The starting design was a 68-residue minibinder against Tai4, a type VI secretion system amidase immunity protein from Burkholderiales. All structures and binding changes described here are computational predictions, not observations.

Target sequence: MRKIGIAVICATFVTSAYADGRPSQSAENTHPLQRFSQRTLLKNWALSACLARIATSPADRADARATAGAYFEFGKQPIESYDAIRTLIGKFVARKYGSKPEIGETPTELNTMKCIDLFYSKELDQLVRKQPRVN

Starting binder: GKTLILRLRLSGKPEIIEREIKSGDIEKEIIEFAKEQKKELSETDYRYFLLALEHAIDVDQDEIKKKV

Here is the predicted structure of the unmutated complex.
């Protein structure tokens, strides 16, 4: 049985958006993500990319990566914005949040909290506010 | 074997980059795909391509860069 880490599922996610040659201005089929601001799309991308980096199961990682891909598709930010956020994600994920386990407990790093802290961080807010605004 | 079809949309662009991937050696096929795109795309578009690829499959773009 092949592991989901080969990411066959991720490849099929991308194929449905643009394969049909549909008119580009079909107003009755506006994608919900088109209603999000560029700032929201970029912050949600940062969160999703962070969740992908901390995921320990291939299925959770694939889902987080596909979620990041959706926010990336509707984004209009320069590539430098994504690169800067990737560096910032690395800094947050590298933090140590581990609690001391009691006897019989499994140690936890609180990795999800690292991504939540990234999402609300002043560092991310400053990076996002520096980007060109696109309506 | 089996095959995959990767279809990648770069951020904010209408262009779709497509590649059929044969399942015999997926890592090798992904590296060849990236080598081809590095030749065809501008440096900026290649950076968007690597990010889109990372979203679509379970690879790390930093590892791809080392092999391309």
């Amino acid at each position: 049985m092949r592991k989901i880490g080969i990411a066959v599922i991720c490849a099929t996610f991308v194929t449905s958006a643009y394969a049909d040659g549909r008119p580009s201005q079909s107003a009755e089929n506006t994608h919900p993500l088109q209603r999000f601001s560029q700032r929201t799309l970029l912050k949600n991308w940062a969160l999703s990319a962070c969740l992908a980096r901390i995921a320990t199961s291939p299925a959770d990682r694939a889902d987080a990566r596909a979620t990041a891909g959706a926010y990336f598709e509707f984004g209009k930010q320069p590539i430098e914005s994504y690169d800067a956020i990737r560096t910032l994600i690395g800094k947050f994920v590298a933090r140590k949040y581990g609690s001391k386990p009691e006897i019989g407990e499994t140690p936890t790093e609180l990795n999800t909290m690292k991504c939540i802290d990234l999402f609300y961080s002043k560092e991310l807010d400053q990076l996002v506010r520096k980007q060109p605004r696109v309506n | 074997g089996k095959t995959l079809i990767l279809r990648l949309r770069l951020s904010g662009k209408p262009e779709i980059i497509e590649r059929e991937i044969k399942s015999g050696d997926i890592e090798k096929e992904i590296i060849e795909f990236a080598k081809e795109q590095k030749k065809e795309l501008s440096e900026t578009d290649y950076r968007y391509f690597l990010l889109a690829l990372e979203h679509a499959i379970d690879v790390d773009q930093d590892e791809i860069k080392k092999k391309v």

The binder laid its second helix across a largely helical face of the target. Its Tyr48, Leu51 and His55 surrounded the target's Phe72, and His55 also hydrogen-bonded to the target's Trp45. Salt bridges flanked this core: binder Arg47 to target Glu80 and Asp83, binder Asp58 to target Arg61 and Arg65, and binder Asp62 to target Arg86. The binder's first strand and following loop reached the target's Glu73 and Gly75.

## Design 1

With methionine in place of Tyr48 and tyrosine in place of His55, predicted binding worsened sharply. No reliable pose emerged. Methionine lacks the hydroxyl with which Tyr48 could bond to the target's backbone at Gln77 and Ile79, and tyrosine may have crowded the target's Trp45.

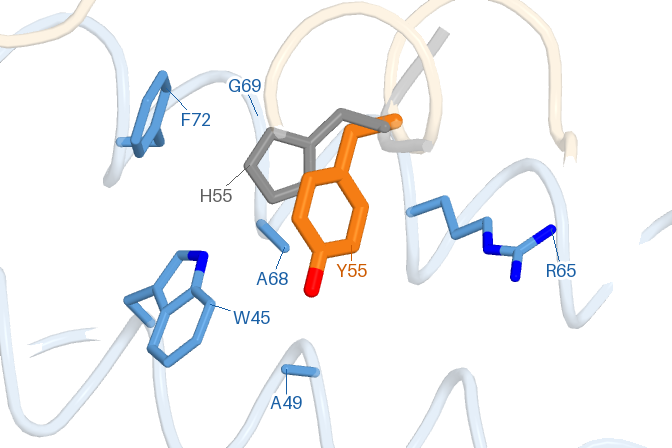
Tyrosine in place of His55 near target Trp45 and Phe72, with the old side chain gray, the new orange and target residues blue. Dashes in these pictures mark polar contacts in a single prediction; the text goes by what most predictions agree on, which may be fewer bonds.

## Design 2

Alanine went in place of Ser23, lysine in place of Glu54 and valine in place of Ile57. Of this variant and the start, the start was by far the better predicted binder. The complex could not be modelled confidently. Glu54 had bonded through its backbone to the target's Arg65, which might repel a lysine.

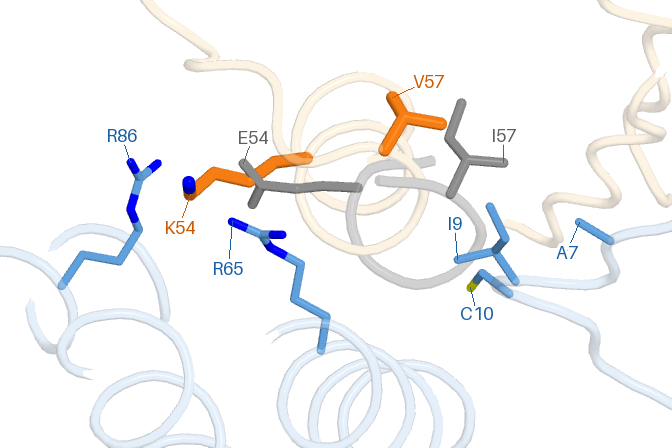
Lysine in place of Glu54 and valine in place of Ile57, with target Arg65 and Arg86.

## Design 3

According to the prediction, valine in place of both Arg47 and Tyr48 gave much weaker binding than the start. The placement became uncertain. Short, nonpolar valines could reproduce neither the salt bridges to the target's Glu80 and Asp83 nor, probably, the ring's packing on its Phe72, Pro78 and Ile79.

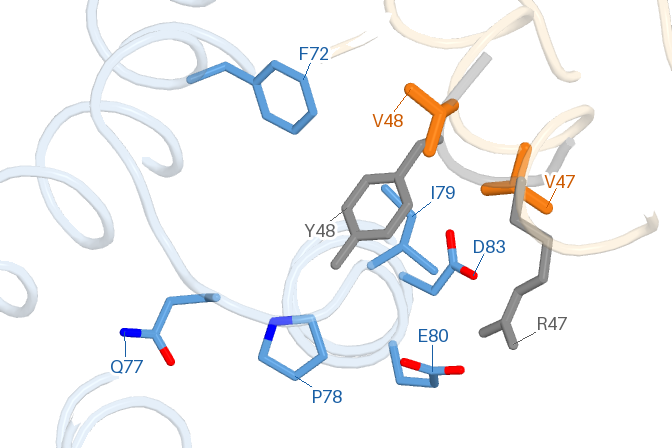
Valine in place of Arg47 and Tyr48, with target Phe72, Ile79, Glu80 and Asp83.

## Design 4

With methionine in place of Arg7 and leucine in place of His55, computed binding strength fell far below the start's. Leucine still touched the target's Phe72 but could not hydrogen-bond to its Trp45. The binder shifted, Met7 found no steady partner, and binder Arg9 lost its salt bridge to target Glu73.

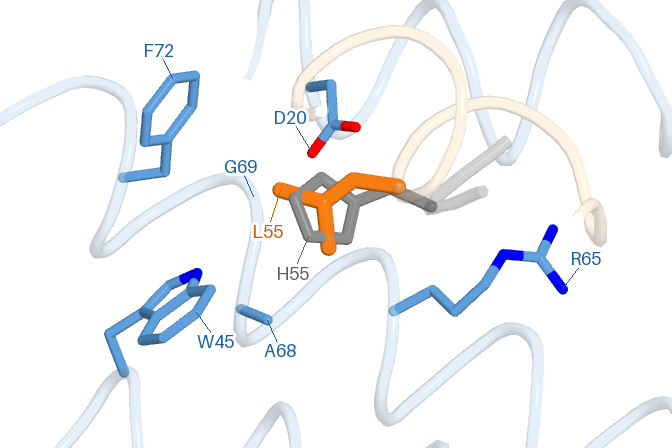
Leucine in place of His55, with target Trp45, Arg65 and Phe72.

## Design 5

Tyrosine in place of both Arg7 and Ser11, with aspartate in place of Tyr48, worsened predicted binding. Neither new tyrosine engaged the target appreciably in the shifted pose. Asp48 kept contact with the target's Ile79 but gave up the backbone hydrogen bonds and the packing on its Phe72, plausibly a real cost.

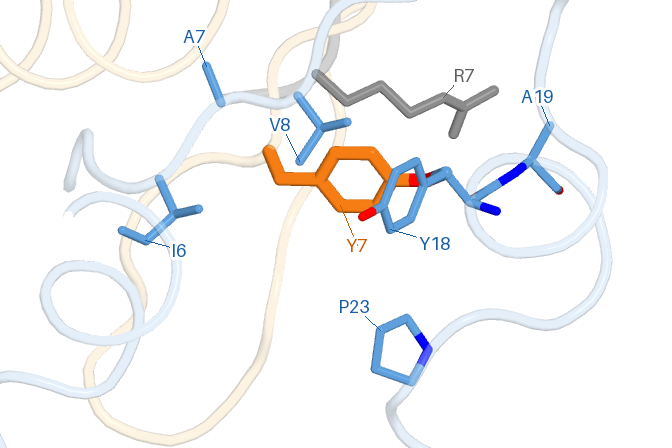
Tyrosine in place of Arg7 near target Tyr18 and Pro23, with the old binder laid onto the new pose.

## Design 6

Between the variant with aspartate in place of His55 and the start, the model strongly preferred the start. Aspartate kept the hydrogen bond to the target's Trp45 but no longer packed on that ring or on its Phe72. The bond alone was evidently insufficient, and burying a charge beside aromatic rings was probably costly.

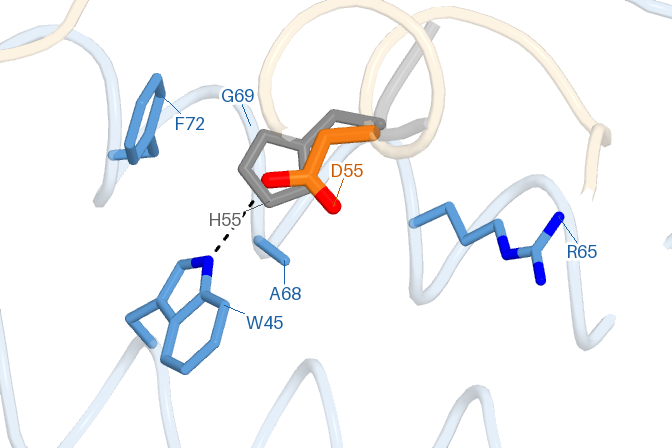
Aspartate in place of His55, with target Trp45, Ala68, Gly69 and Phe72.

## Design 7

Isoleucine in place of Glu54 and glutamate in place of Asp58 were predicted to bind far worse than the start. The model settled on no dependable pose. Isoleucine removed an acid near the target's Arg65, while the longer glutamate may have fitted poorly where Asp58 had bridged target Arg61 and Arg65.

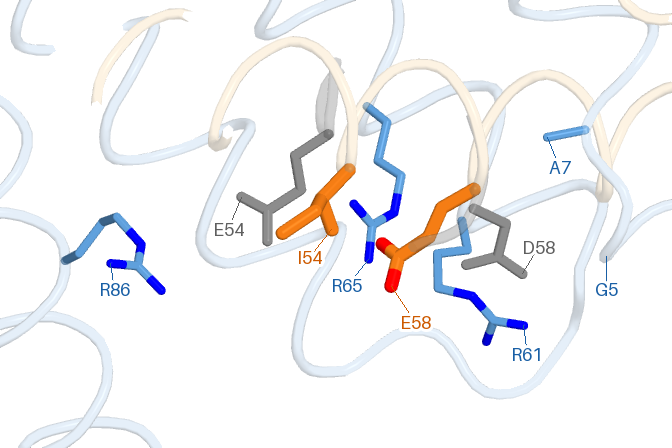
Isoleucine in place of Glu54 and glutamate in place of Asp58, laid onto the earlier pose near target Arg61 and Arg65.

## Design 8

With aspartate in place of Glu54, predicted binding strength was about level with the start's. Aspartate kept the backbone hydrogen bond to the target's Arg65 and added a salt bridge to it. Either acid seemed acceptable here, and the start remained the best design so far.

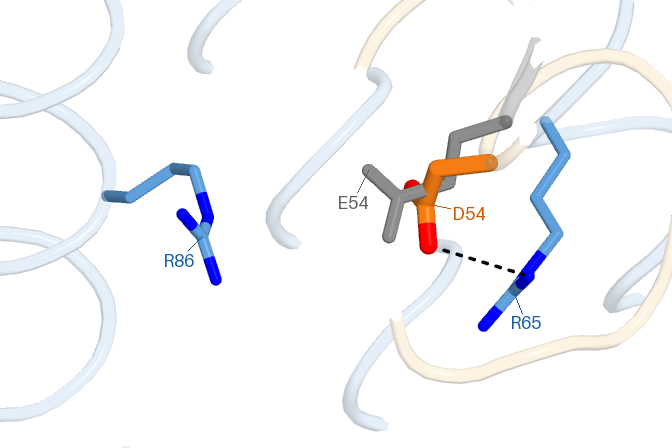
Aspartate in place of Glu54, with target Arg65 and Arg86.

## Design 9

Asparagine in place of Gly12, tyrosine in place of Ala52 and isoleucine in place of His55 greatly worsened predicted binding. With no trustworthy pose, the cause was unclear. Isoleucine could not hydrogen-bond to the target's Trp45, tyrosine added bulk beside its Phe72, and asparagine may have disturbed the loop bonded to its Gly75.

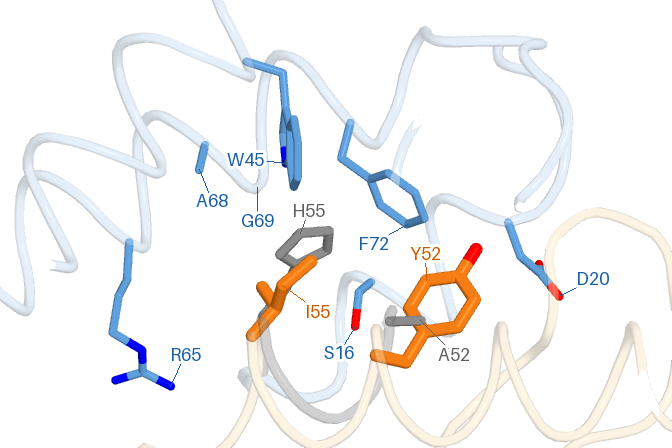
Tyrosine in place of Ala52 and isoleucine in place of His55, with target Trp45 and Phe72.

## Design 10

Given tyrosine in place of Ile5 and glutamine in place of His55, the variant was a better predicted binder than the start. Uncharged glutamine kept both the hydrogen bond to the target's Trp45 and the packing on its Ala68, Gly69 and Phe72. Tyr5 only grazed the target, and binder Glu54 gained a salt bridge to target Arg65 as the pose shifted. Neither substitution could be credited alone, and both were carried forward.

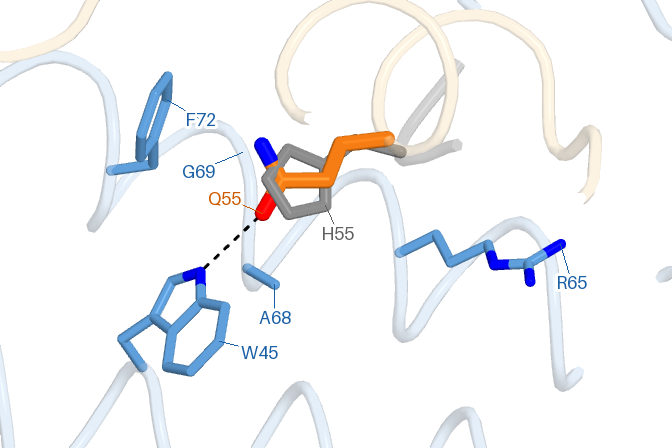
Glutamine in place of His55, with target Trp45, Ala68, Gly69 and Phe72.

## Design 11

According to the prediction, glycine in place of Ser11, glutamine in place of Glu15 and valine in place of Ile16 bound better than the best design so far. The contacts did not explain this. Glycine surrendered serine's hydrogen bonds, and none of the new residues held a steady target contact. The binder moved, bringing its Arg7 against target Glu73. All three substitutions were kept.

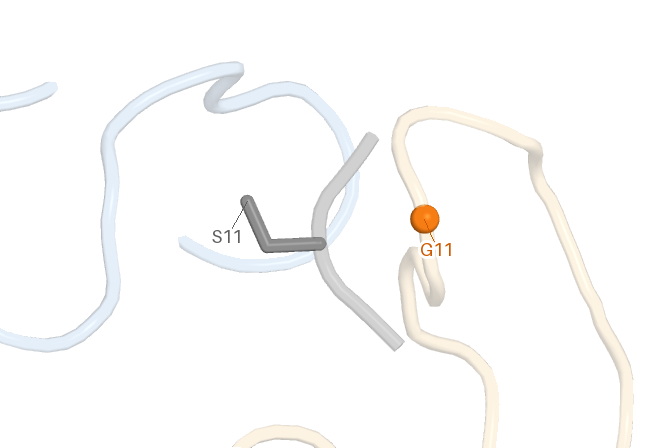
Glycine in place of Ser11, with the old binder laid onto the new pose and no target residue close enough to draw.

## Design 12

With phenylalanine in place of Leu51, threonine in place of Ile57 and glutamate in place of Gln61, computed binding was far weaker than for the best design so far. Phenylalanine reached more of the target than leucine had. However, Glu61 traded packing on the target's Arg86 for a possibly repulsive approach to its Asp83, and binder Gln55 slipped off target Gly69 and Phe72.

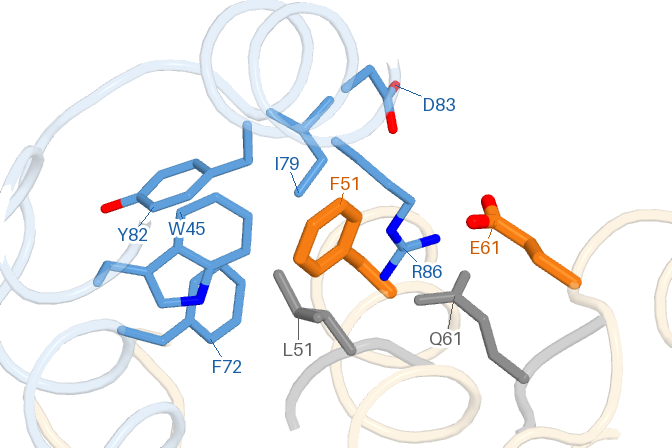
Phenylalanine in place of Leu51 and glutamate in place of Gln61, with target Phe72, Asp83 and Arg86.

## Design 13

Phenylalanine in place of Leu51, alone, improved predicted binding. The ring retained leucine's contacts with the target's Trp45, Phe72 and Tyr82 and extended to its Ile79, Asp83 and Arg86, apparently filling the site better. Binder Glu54 and Asp60 also gained salt bridges to target Arg86. This became the best design so far, implicating Thr57, Glu61 or both in the previous result.

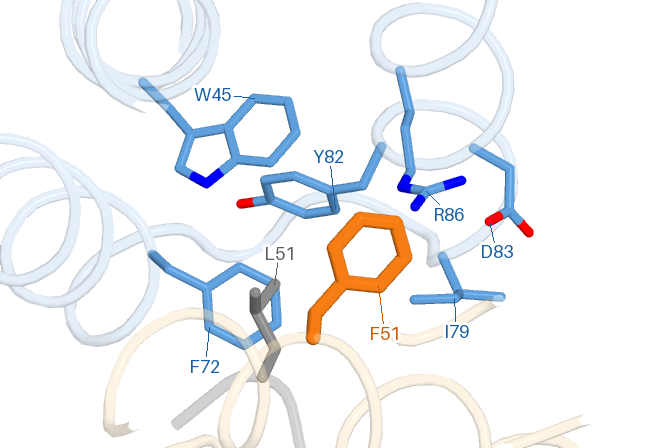
Phenylalanine in place of Leu51, with target Trp45, Phe72, Ile79 and Tyr82.

## Design 14

Isoleucine went in place of Leu4, aspartate in place of Ala56 and tyrosine in place of Asp60. Of the two, the best design so far was much the stronger predicted binder. Tyrosine forfeited the salt bridge to the target's Arg86 for glancing contacts. The other two positions had no steady target contact, though they could have affected the binder's fold.

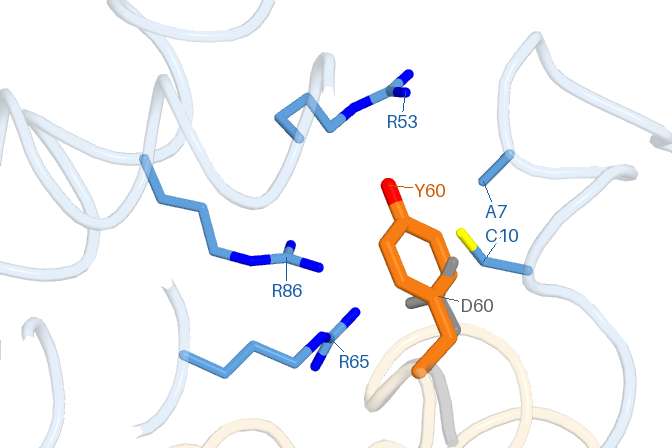
Tyrosine in place of Asp60 near target Arg65 and Arg86, with the old binder laid onto the new pose.

## Design 15

Tyrosine in place of both Glu54 and Ala56 was predicted to bind far worse than the best design so far. Position 54 lost its links to the target's Arg65 and Arg86, and Tyr56 offered little in return. In the altered pose, binder Arg47 also lost its salt bridge to target Asp83.

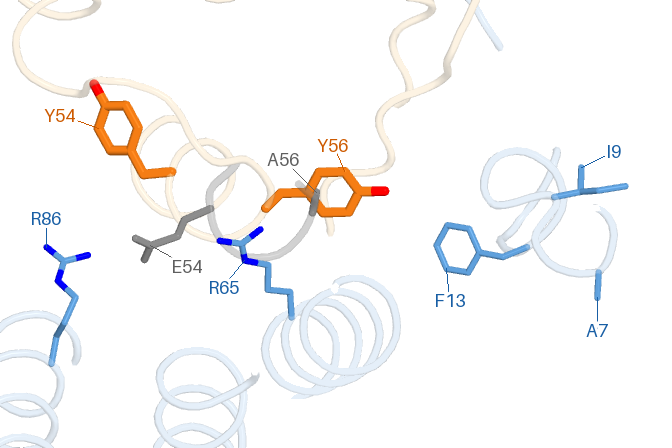
Tyrosine in place of Glu54 and Ala56, with target Arg65 and Arg86.

## Design 16

With alanine in place of Arg7 and glutamine in place of Leu8, modelled binding strength dropped far below that of the best design so far. Alanine still touched the target's Glu73, and Leu8 had only brushed its Phe72, so the contacts explained little. Polar glutamine may have unsettled the binder's own packing.

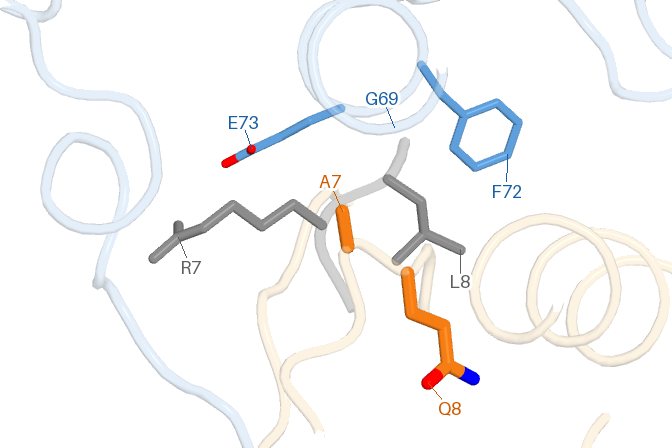
Alanine in place of Arg7 and glutamine in place of Leu8, with target Phe72 and Glu73.

## Design 17

Tryptophan in place of both Val16 and Gln55 severely worsened predicted binding. Trp55 packed on the target's Trp45, Ala49, Arg65 and Ala68, but lost the hydrogen bond to Trp45 and the contacts with Gly69 and Phe72. Its bulk may have forced the accompanying shift, while Trp16 made no steady target contact.

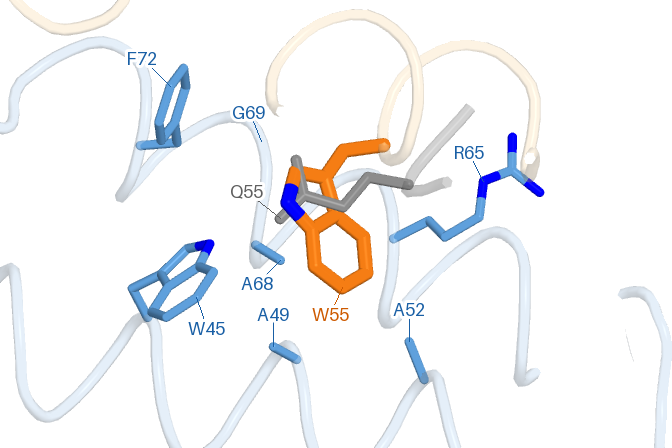
Tryptophan in place of Gln55, with target Trp45, Ala49, Arg65 and Phe72.

## Design 18

Against the variant with aspartate in place of Val16 and isoleucine in place of Ala56, the best design so far was by far the better predicted binder. Isoleucine gained packing on the target's Phe13, and Asp16 stayed clear of the target. The contacts left the loss unexplained, though aspartate generally suits strands poorly.

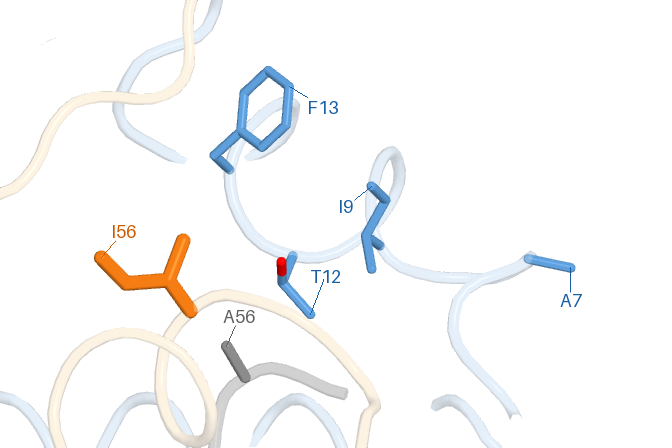
Isoleucine in place of Ala56, with target Ile9 and Phe13.

## What the predictions favor

Design 13 was the best overall, with a confidently modelled interface and far better predicted binding than the start. It carried Tyr5, Gly11, Gln15, Val16, Phe51 and Gln55.

Final binder: GKTLYLRLRLGGKPQVIEREIKSGDIEKEIIEFAKEQKKELSETDYRYFLFALEQAIDVDQDEIKKKV

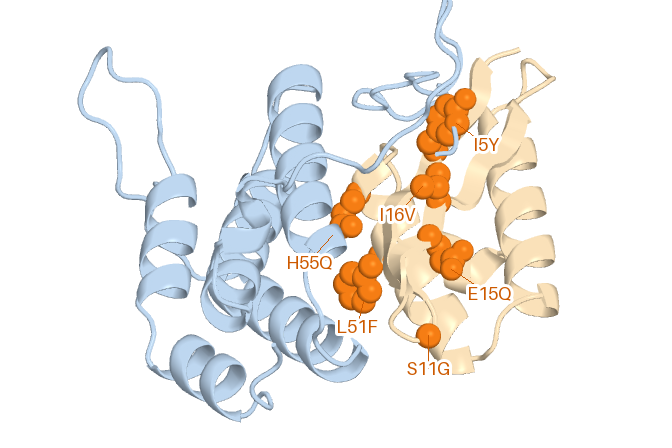
The final complex, with the target pale blue, the binder pale orange and side chains that differ from the start as orange spheres.

The predictions favored a binder helix built around the target's Trp45 and Phe72. Phenylalanine at binder position 51 was the only gain isolated to one substitution. Position 55 suited a neutral, medium-sized polar side chain, glutamine or histidine, that both bonded to target Trp45 and packed on target Phe72. Position 48 suited tyrosine, combining packing with hydrogen bonds to the target's backbone, although it was never changed alone.

Around that core, the favored charges complemented the target: binder Arg47 faced target Glu80 and Asp83, while binder acids at 54, 58, 60 and 62 faced target Arg61, Arg65 and Arg86. The predictions argued against aspartate at 55 and, less firmly because other substitutions came along, against aliphatic or bulky residues there, removing the acid at 54 or 60, and placing an acid at 61 beside the target's Asp83.